The starting design was a minibinder of 69 residues directed at a bacterial GIY-YIG domain-containing protein.

Target sequence: MTQRNDPQSWYVYILQCSDRSLYTGIAKDLEKRVAQHNSGTGAKYTRGRTPVELVFVEGMRCHGDALRRECQIKRMSLAQKRKIIEAATF

Starting binder: QNGELIYIQLFLRLRVRREGRLEPAFVFISPVRVTPEERERVIEELRRKHVAMMARIEGVEEIEMRVEQ

Modelled complex:
């Protein structure tokens, strides 16, 4: 029973890896996904680059929005990614 | 009456413990439209959902929330 103002079921996230590279992913259960990355059962890219550090999160309304946002972020340069991480001001 | 919807946006700032250091991580939640009457209820629902998820992540020690219109 979804209400018009009760969206967000997916997260887009950025990890900083041990070599300071950035990994972008999506997950419904962010806690489990981050644990997978750090336990070495995550993505191939992060297995050789642990420990990983969560540096950015964006809550998305649905899987499709998360996929589109993930794609946008993956196309960004390293400098562009760091800009969005730092532009999340409080 | 439909023109009385307002946008709200939830932000979280996390403090995450890693190898003796406490590092910031920022959470941006997609904006939602609400009526003024439902604003507080929706904020509480989003707070409960997203804070609970962030609190389960290993190393998260502090969570600060802000709401903007």
């Amino acid at each position: 029973m979804t209400q018009r103002n009760d969206p967000q079921s997916w997260y887009v996230y950025i990890l900083q890896c041990s070599d300071r590279s950035l990994y972008t992913g999506i997950a419904k259960d962010l806690e489990k996904r981050v644990a997978q990355h750090n336990s070495g059962t995550g993505a191939k890219y992060t297995r050789g680059r642990t420990p990983v550090e969560l540096v950015f999160v964006e809550g998305m309304r649905c899987h499709g929005d998360a996929l589109r946002r993930e794609c946008q972020i993956k196309r960004m340069s390293l400098a562009q990614k760091r800009k969005i991480i730092e532009a999340a001001t409080f | 009456q439909n023109g009385e919807l307002i946008y709200i946006q939830l932000f979280l700032r996390l403090r995450v413990r890693r190898e003796g250091r406490l590092e910031p991580a920022f959470v941006f939640i997609s904006p939602v439209r609400v009526t003024p009457e439902e604003r507080e209820r929706v904020i509480e629902e989003l707070r409960r959902k997203h804070v609970a998820m962030m609190a389960r992540i290993e190393g998260v020690e502090e969570i600060e929330m802000r709401v903007e219109q």

Every structure and effect described here was predicted by computation, and none comes from a measurement.

The binder's second strand paired with a target strand, with backbone hydrogen bonds running from binder F26, F28 and S30 to the target segment V57 to G59. Alongside it, binder H50, M53, M54, R56 and I57, on the helix and the loop after it, covered a patch around target Y11, L30 and E31. Binder R18 and E23 lay near target E53, while binder R13, E64 and R66 gathered around the target's last residue, F90.

## Trial 1: K49T

K49T left predicted binding about the same. This lysine on the binder's helix had hydrogen-bonded to the backbone of target Q8, whereas the shorter threonine only grazed target D6 and P7. A salt bridge from binder E38 to target R4 also disappeared, so neither link seemed essential. The starting design remained the current lead.

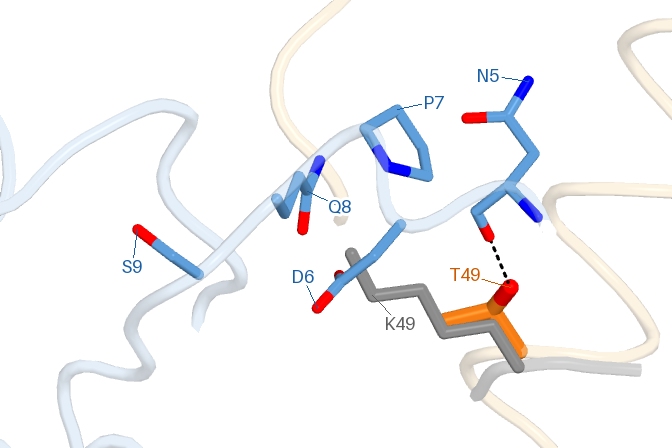
K49T is shown near target N5 through S9, with the old side chain gray, the new one orange and target residues blue. Throughout, dashed lines are the polar contacts of just the one model drawn; the description keeps to bonds found in a majority of the models.

## Trial 2: R66W

R66W was computed to be unfavorable and was dropped. The arginine, on the binder's fourth strand, had rested against target F90. Tryptophan can in principle stack with phenylalanine, but this variant could not be placed reliably, leaving its contacts unknown.

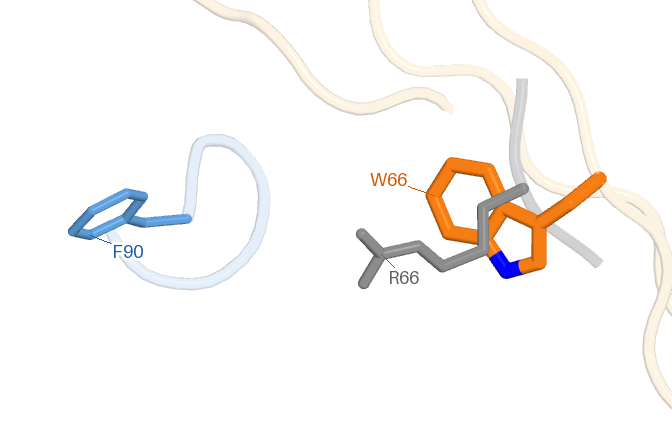
R66W is shown beside target F90.

## Trial 3: E23R

With E23R, the design was predicted to bind far better and became the current lead. Glutamate on the binder's second strand had held a negative charge close to target E53, and arginine formed a salt bridge with that same residue. Turning a repulsion into an attraction probably explained the size of the gain.

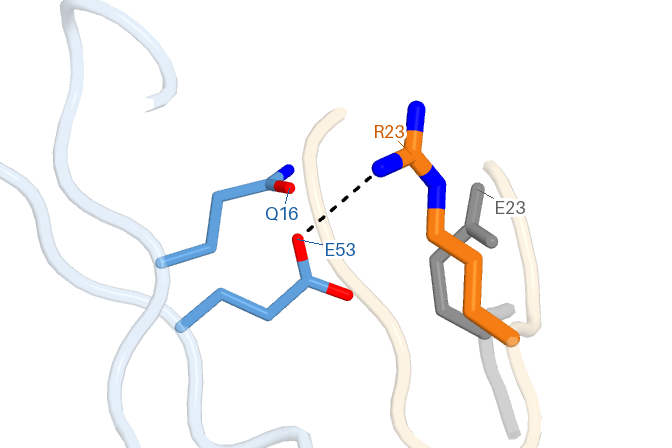
E23R is shown with target Q16 and E53.

## Trial 4: H50F

H50F was computed to be strongly unfavorable. The helix histidine had both pressed against target Y11 and hydrogen-bonded to it. Phenylalanine offers a ring without the polar nitrogens, so the hydrogen bond may have been important, although the variant gave no dependable pose in which to check this.

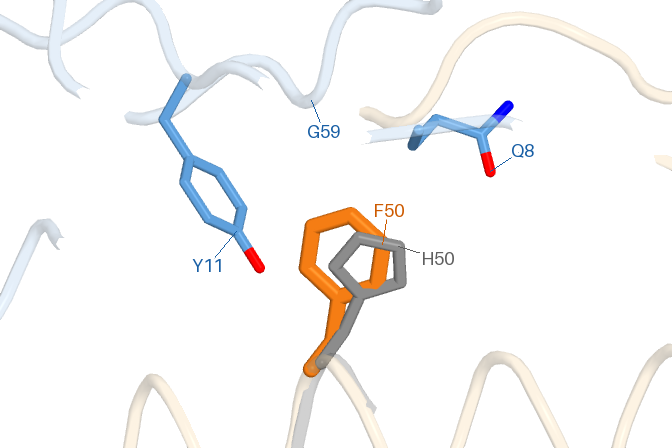
H50F is shown near target Q8, Y11 and G59, with the variant laid onto the earlier design's pose.

## Trial 5: I57S

The I57S variant was predicted to bind far worse. From the loop after the helix, isoleucine had nestled against target L30, E31 and L54. With serine the binder's placement became uncertain, plausibly because a small polar side chain could not cover those leucines.

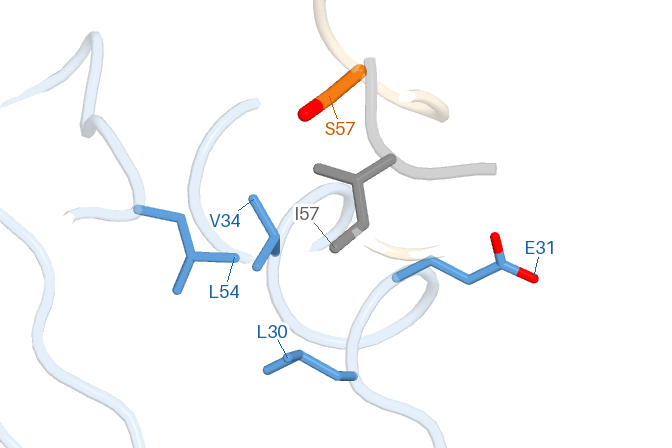
I57S is shown among target L30, E31, V34 and L54.

## Trial 6: I29M

Predicted binding was much worse with I29M. Both side chains at this second-strand position touched target Q8. Elsewhere, binder H50 gained a hydrogen bond to target Q8, and binder R56 lost a salt bridge to target D29. These contacts did not clearly explain so large a loss, though branched isoleucine generally suits a strand better than methionine does.

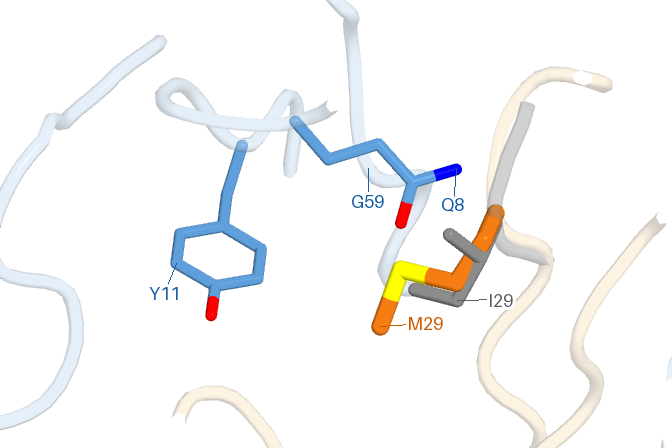
I29M is shown with target Q8, Y11 and G59.

## Trial 7: M54F

M54F was computed to be highly unfavorable. Phenylalanine kept the helix methionine's contacts with target Y11 and L30 and also reached target V57, but binder M53 and R56 both lost their interactions with target D29. The rigid ring may have disturbed the seating of the helix, costing more than its added contact was worth.

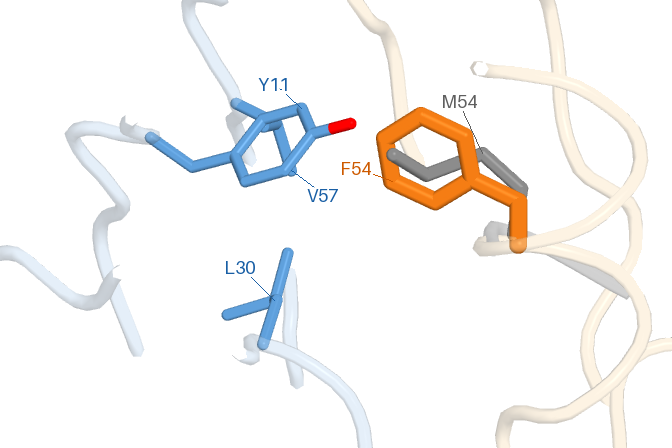
M54F is shown against target Y11, L30 and V57.

## Trial 8: K49I

K49I was predicted to bind worse than the current lead. A hydrogen bond to the backbone of target Q8 gave way to nonpolar contact with target P7. Threonine had given up the same bond without penalty, so the likelier problem was a fully hydrophobic side chain beside this largely polar target loop.

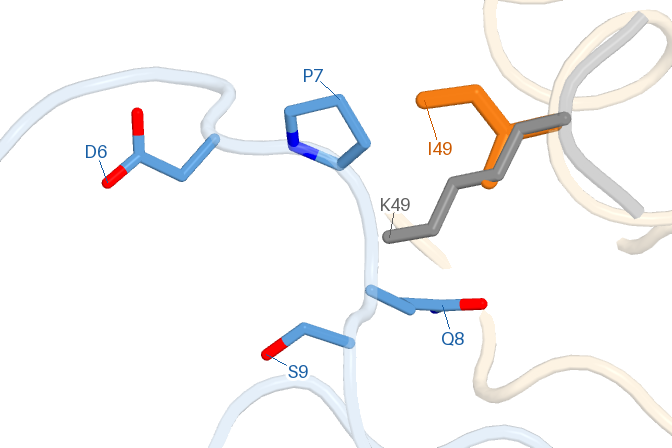
K49I is shown near target D6, P7, Q8 and S9.

## Trial 9: R18K

The change R18K was computed to be very unfavorable. Arginine on the binder's first strand had lain against target E53, while lysine made no lasting contact with the target. Since both are positive, the result suggested a need for arginine's longer reach or its broad, flat guanidinium group.

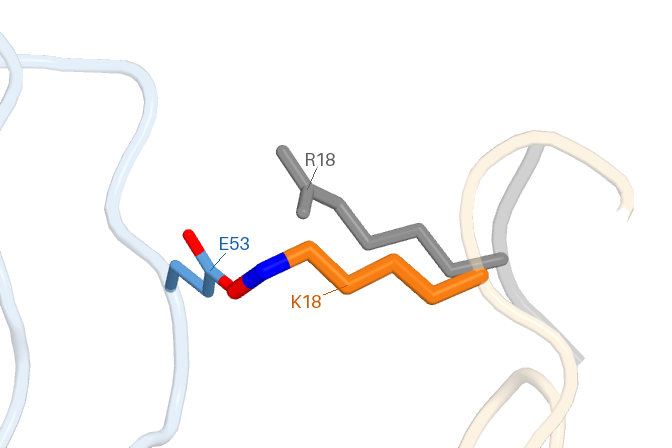
R18K is shown near target E53, with the old binder laid onto the new pose.

## Trial 10: F26P

F26P was predicted to bind better and joined E23R in the current lead. Proline preserved the second strand's backbone hydrogen bond to target V57 and the contact with target A88, while exchanging target F90 for F56. Binder I57 also reached target V34, although the salt bridge from binder R56 to target D29 was lost. Proline often disrupts strands because it lacks an amide hydrogen, but its carbonyl can still accept a bond, and here its ring may have steadied a useful backbone shape.

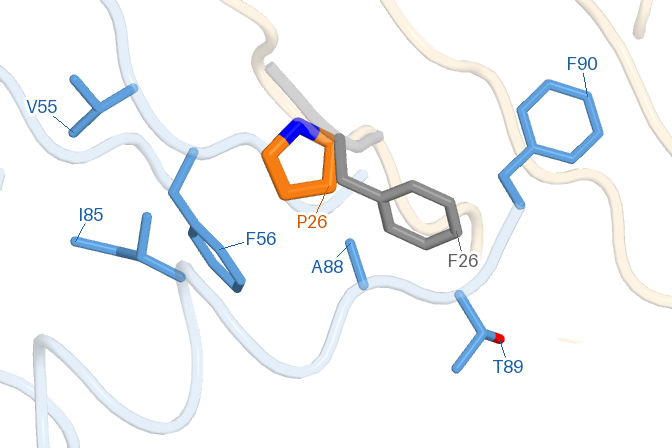
F26P is shown with target V55, F56, I85, A88, T89 and F90.

## Trial 11: V34L

Binder V34L gave far worse predicted binding. The third-strand valine had only brushed target R4, and leucine had no persistent partner on the target. Binder I57 also lost contact with the target's own V34. These small differences left the penalty largely unexplained, and its cause may have lain within the binder's fold.

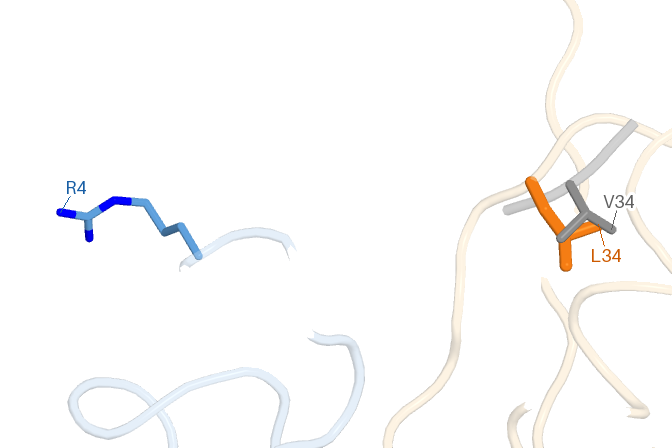
Binder V34L is shown near target R4.

## Trial 12: E64P

E64P was computed to be strongly unfavorable. The fourth-strand glutamate had leaned on target F90, and proline lost that contact. The whole binder shifted, gaining some contacts but separating binder A25 and P26 from target V55 and F56. At this position, proline probably distorted the strand.

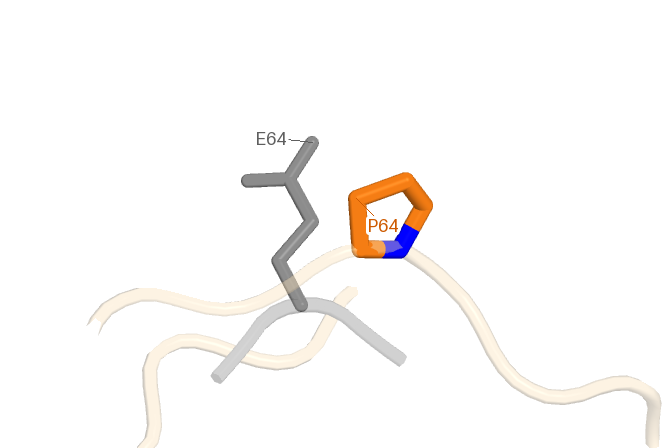
E64P is shown with the old binder laid onto the new pose and no target residue close enough to draw.

## Trial 13: R56L

The R56L variant was predicted to bind much worse. Arginine at the end of the helix had lain along target E31 and formed a salt bridge with it. Leucine offers nothing polar to a carboxylate, which may be why no reliable binding arrangement emerged.

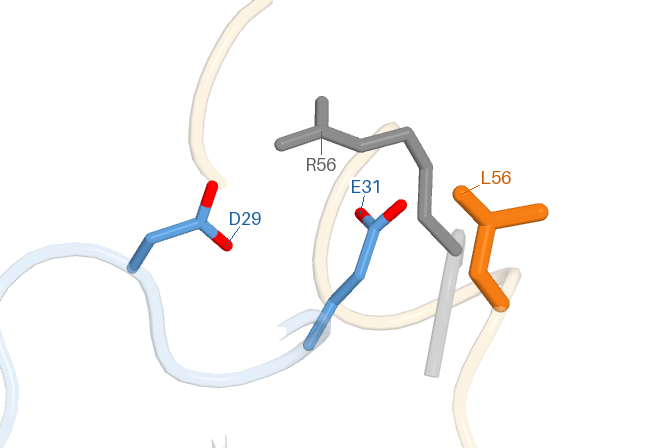
R56L is shown beside target D29 and E31.

## Trial 14: R56N

R56N was computed to be roughly neutral and was not carried forward. Asparagine stayed against target E31 without the salt bridge, and binder F28 picked up contact with target E58. Taken with the leucine result, this suggested that polarity mattered more than positive charge at binder position 56.

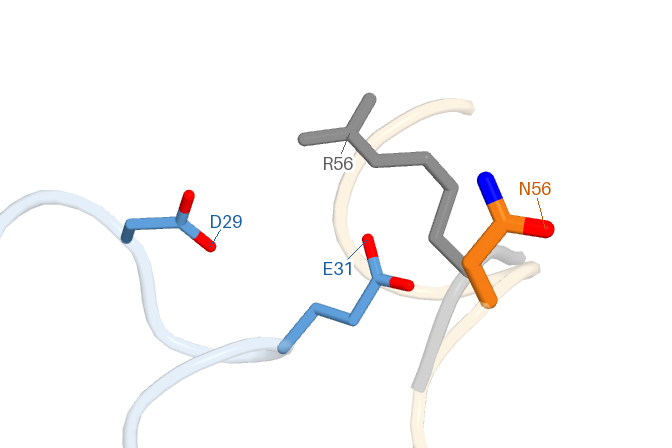
R56N is shown beside target D29 and E31.

## Trial 15: K49Y/R56W

Together, K49Y/R56W made predicted binding far worse. Tyrosine touched target P7 but lacked the hydrogen bonds that lysine made, in the current lead, to target S9 and the P7 backbone. Tryptophan spread over target L30, E31, V34 and L54 and gave up the salt bridge, while binder M53 lost target D29 and L30. The large rings may have displaced better interactions, but the loss could not be assigned to either alone.

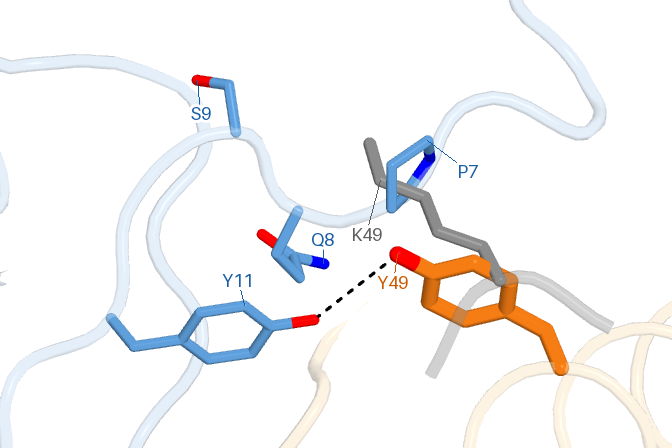
K49Y is shown with target P7, Q8, S9 and Y11.

## Trial 16: I29S/M54A

The pair I29S/M54A was computed to be highly unfavorable. Binder I29 had only skimmed target G59, whereas binder M54 had sat against target Y11 and L30. The variant's position on the target was uncertain. Removing hydrophobic bulk could have weakened the interface, the fold or both, and the two changes were not tried separately.

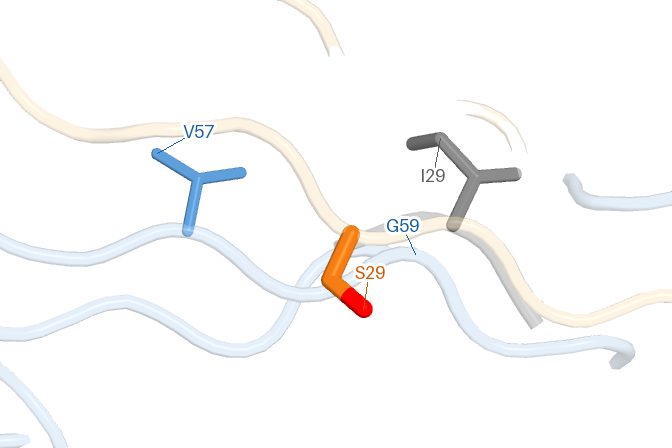
I29S is shown near target V57 and G59.

## Trial 17: F28Q/E68R

With F28Q/E68R, the design was predicted to bind better, and both changes entered the current lead. Glutamine retained the backbone pairing with target V57 and G59 and the contacts with target F56 and A88, and it added packing and a hydrogen bond with target E58. On the fourth strand, arginine lightly touched target F90, where glutamate had made no regular contact. The new hydrogen bond was a plausible contributor, but neither change was isolated.

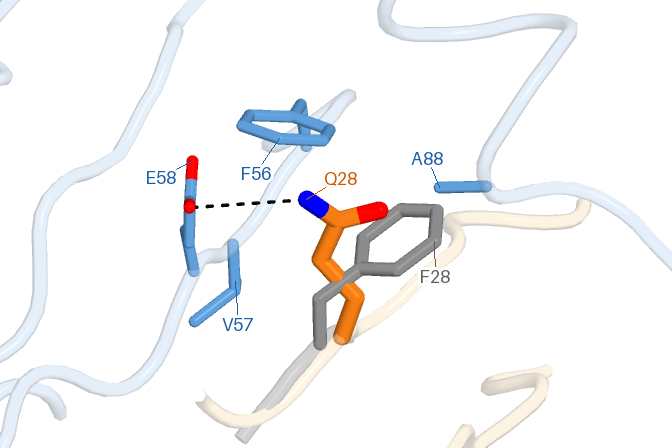
F28Q is shown with target F56, V57, E58 and A88.

## Trial 18: R41L

R41L made little difference to predicted binding and was not kept. The helix arginine had made only glancing contact with target T2, and leucine made none consistently, as might be expected at the fringe of the interface.

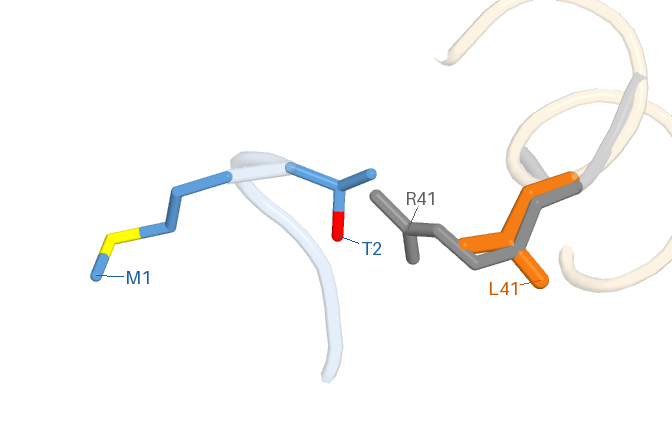
R41L is shown near target M1 and T2.

## What the target wants from a binder

The best design carried E23R/F26P/F28Q/E68R. It was predicted to bind far better than the start, with a confidently modelled interface.

Final binder: QNGELIYIQLFLRLRVRREGRLRPAPVQISPVRVTPEERERVIEELRRKHVAMMARIEGVEEIEMRVRQ

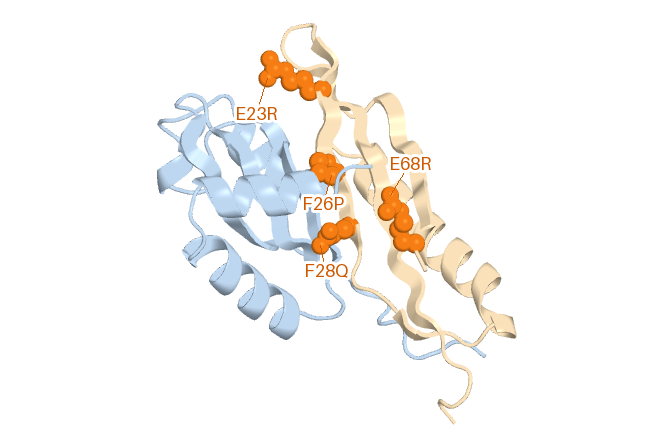
The final complex is shown with the target pale blue, the binder pale orange and the side chains that differ from the start as orange spheres.

The predictions favored a binder strand paired with target V57 to G59, with proline at binder position 26 and, as a jointly tested pair, glutamine at 28 and arginine at 68. Near target E53 they favored arginine at both binder positions 18 and 23. The patch around target Y11 and L30 was best served by a hydrogen-bonding histidine at binder position 50, a flexible methionine at 54 and a hydrophobic isoleucine at 57. Binder positions 49 and 56 did best with polar side chains, which did not have to be charged.

The predictions argued against a negative charge beside target E53, and against hydrophobic replacements at binder positions 49, 50 and 56 or an aromatic ring at 54. Beside target F90, they favored binder E64 over proline and R66 over tryptophan. They also favored keeping the branched strand residues I29 and V34 of the binder, even though these made little contact with the target.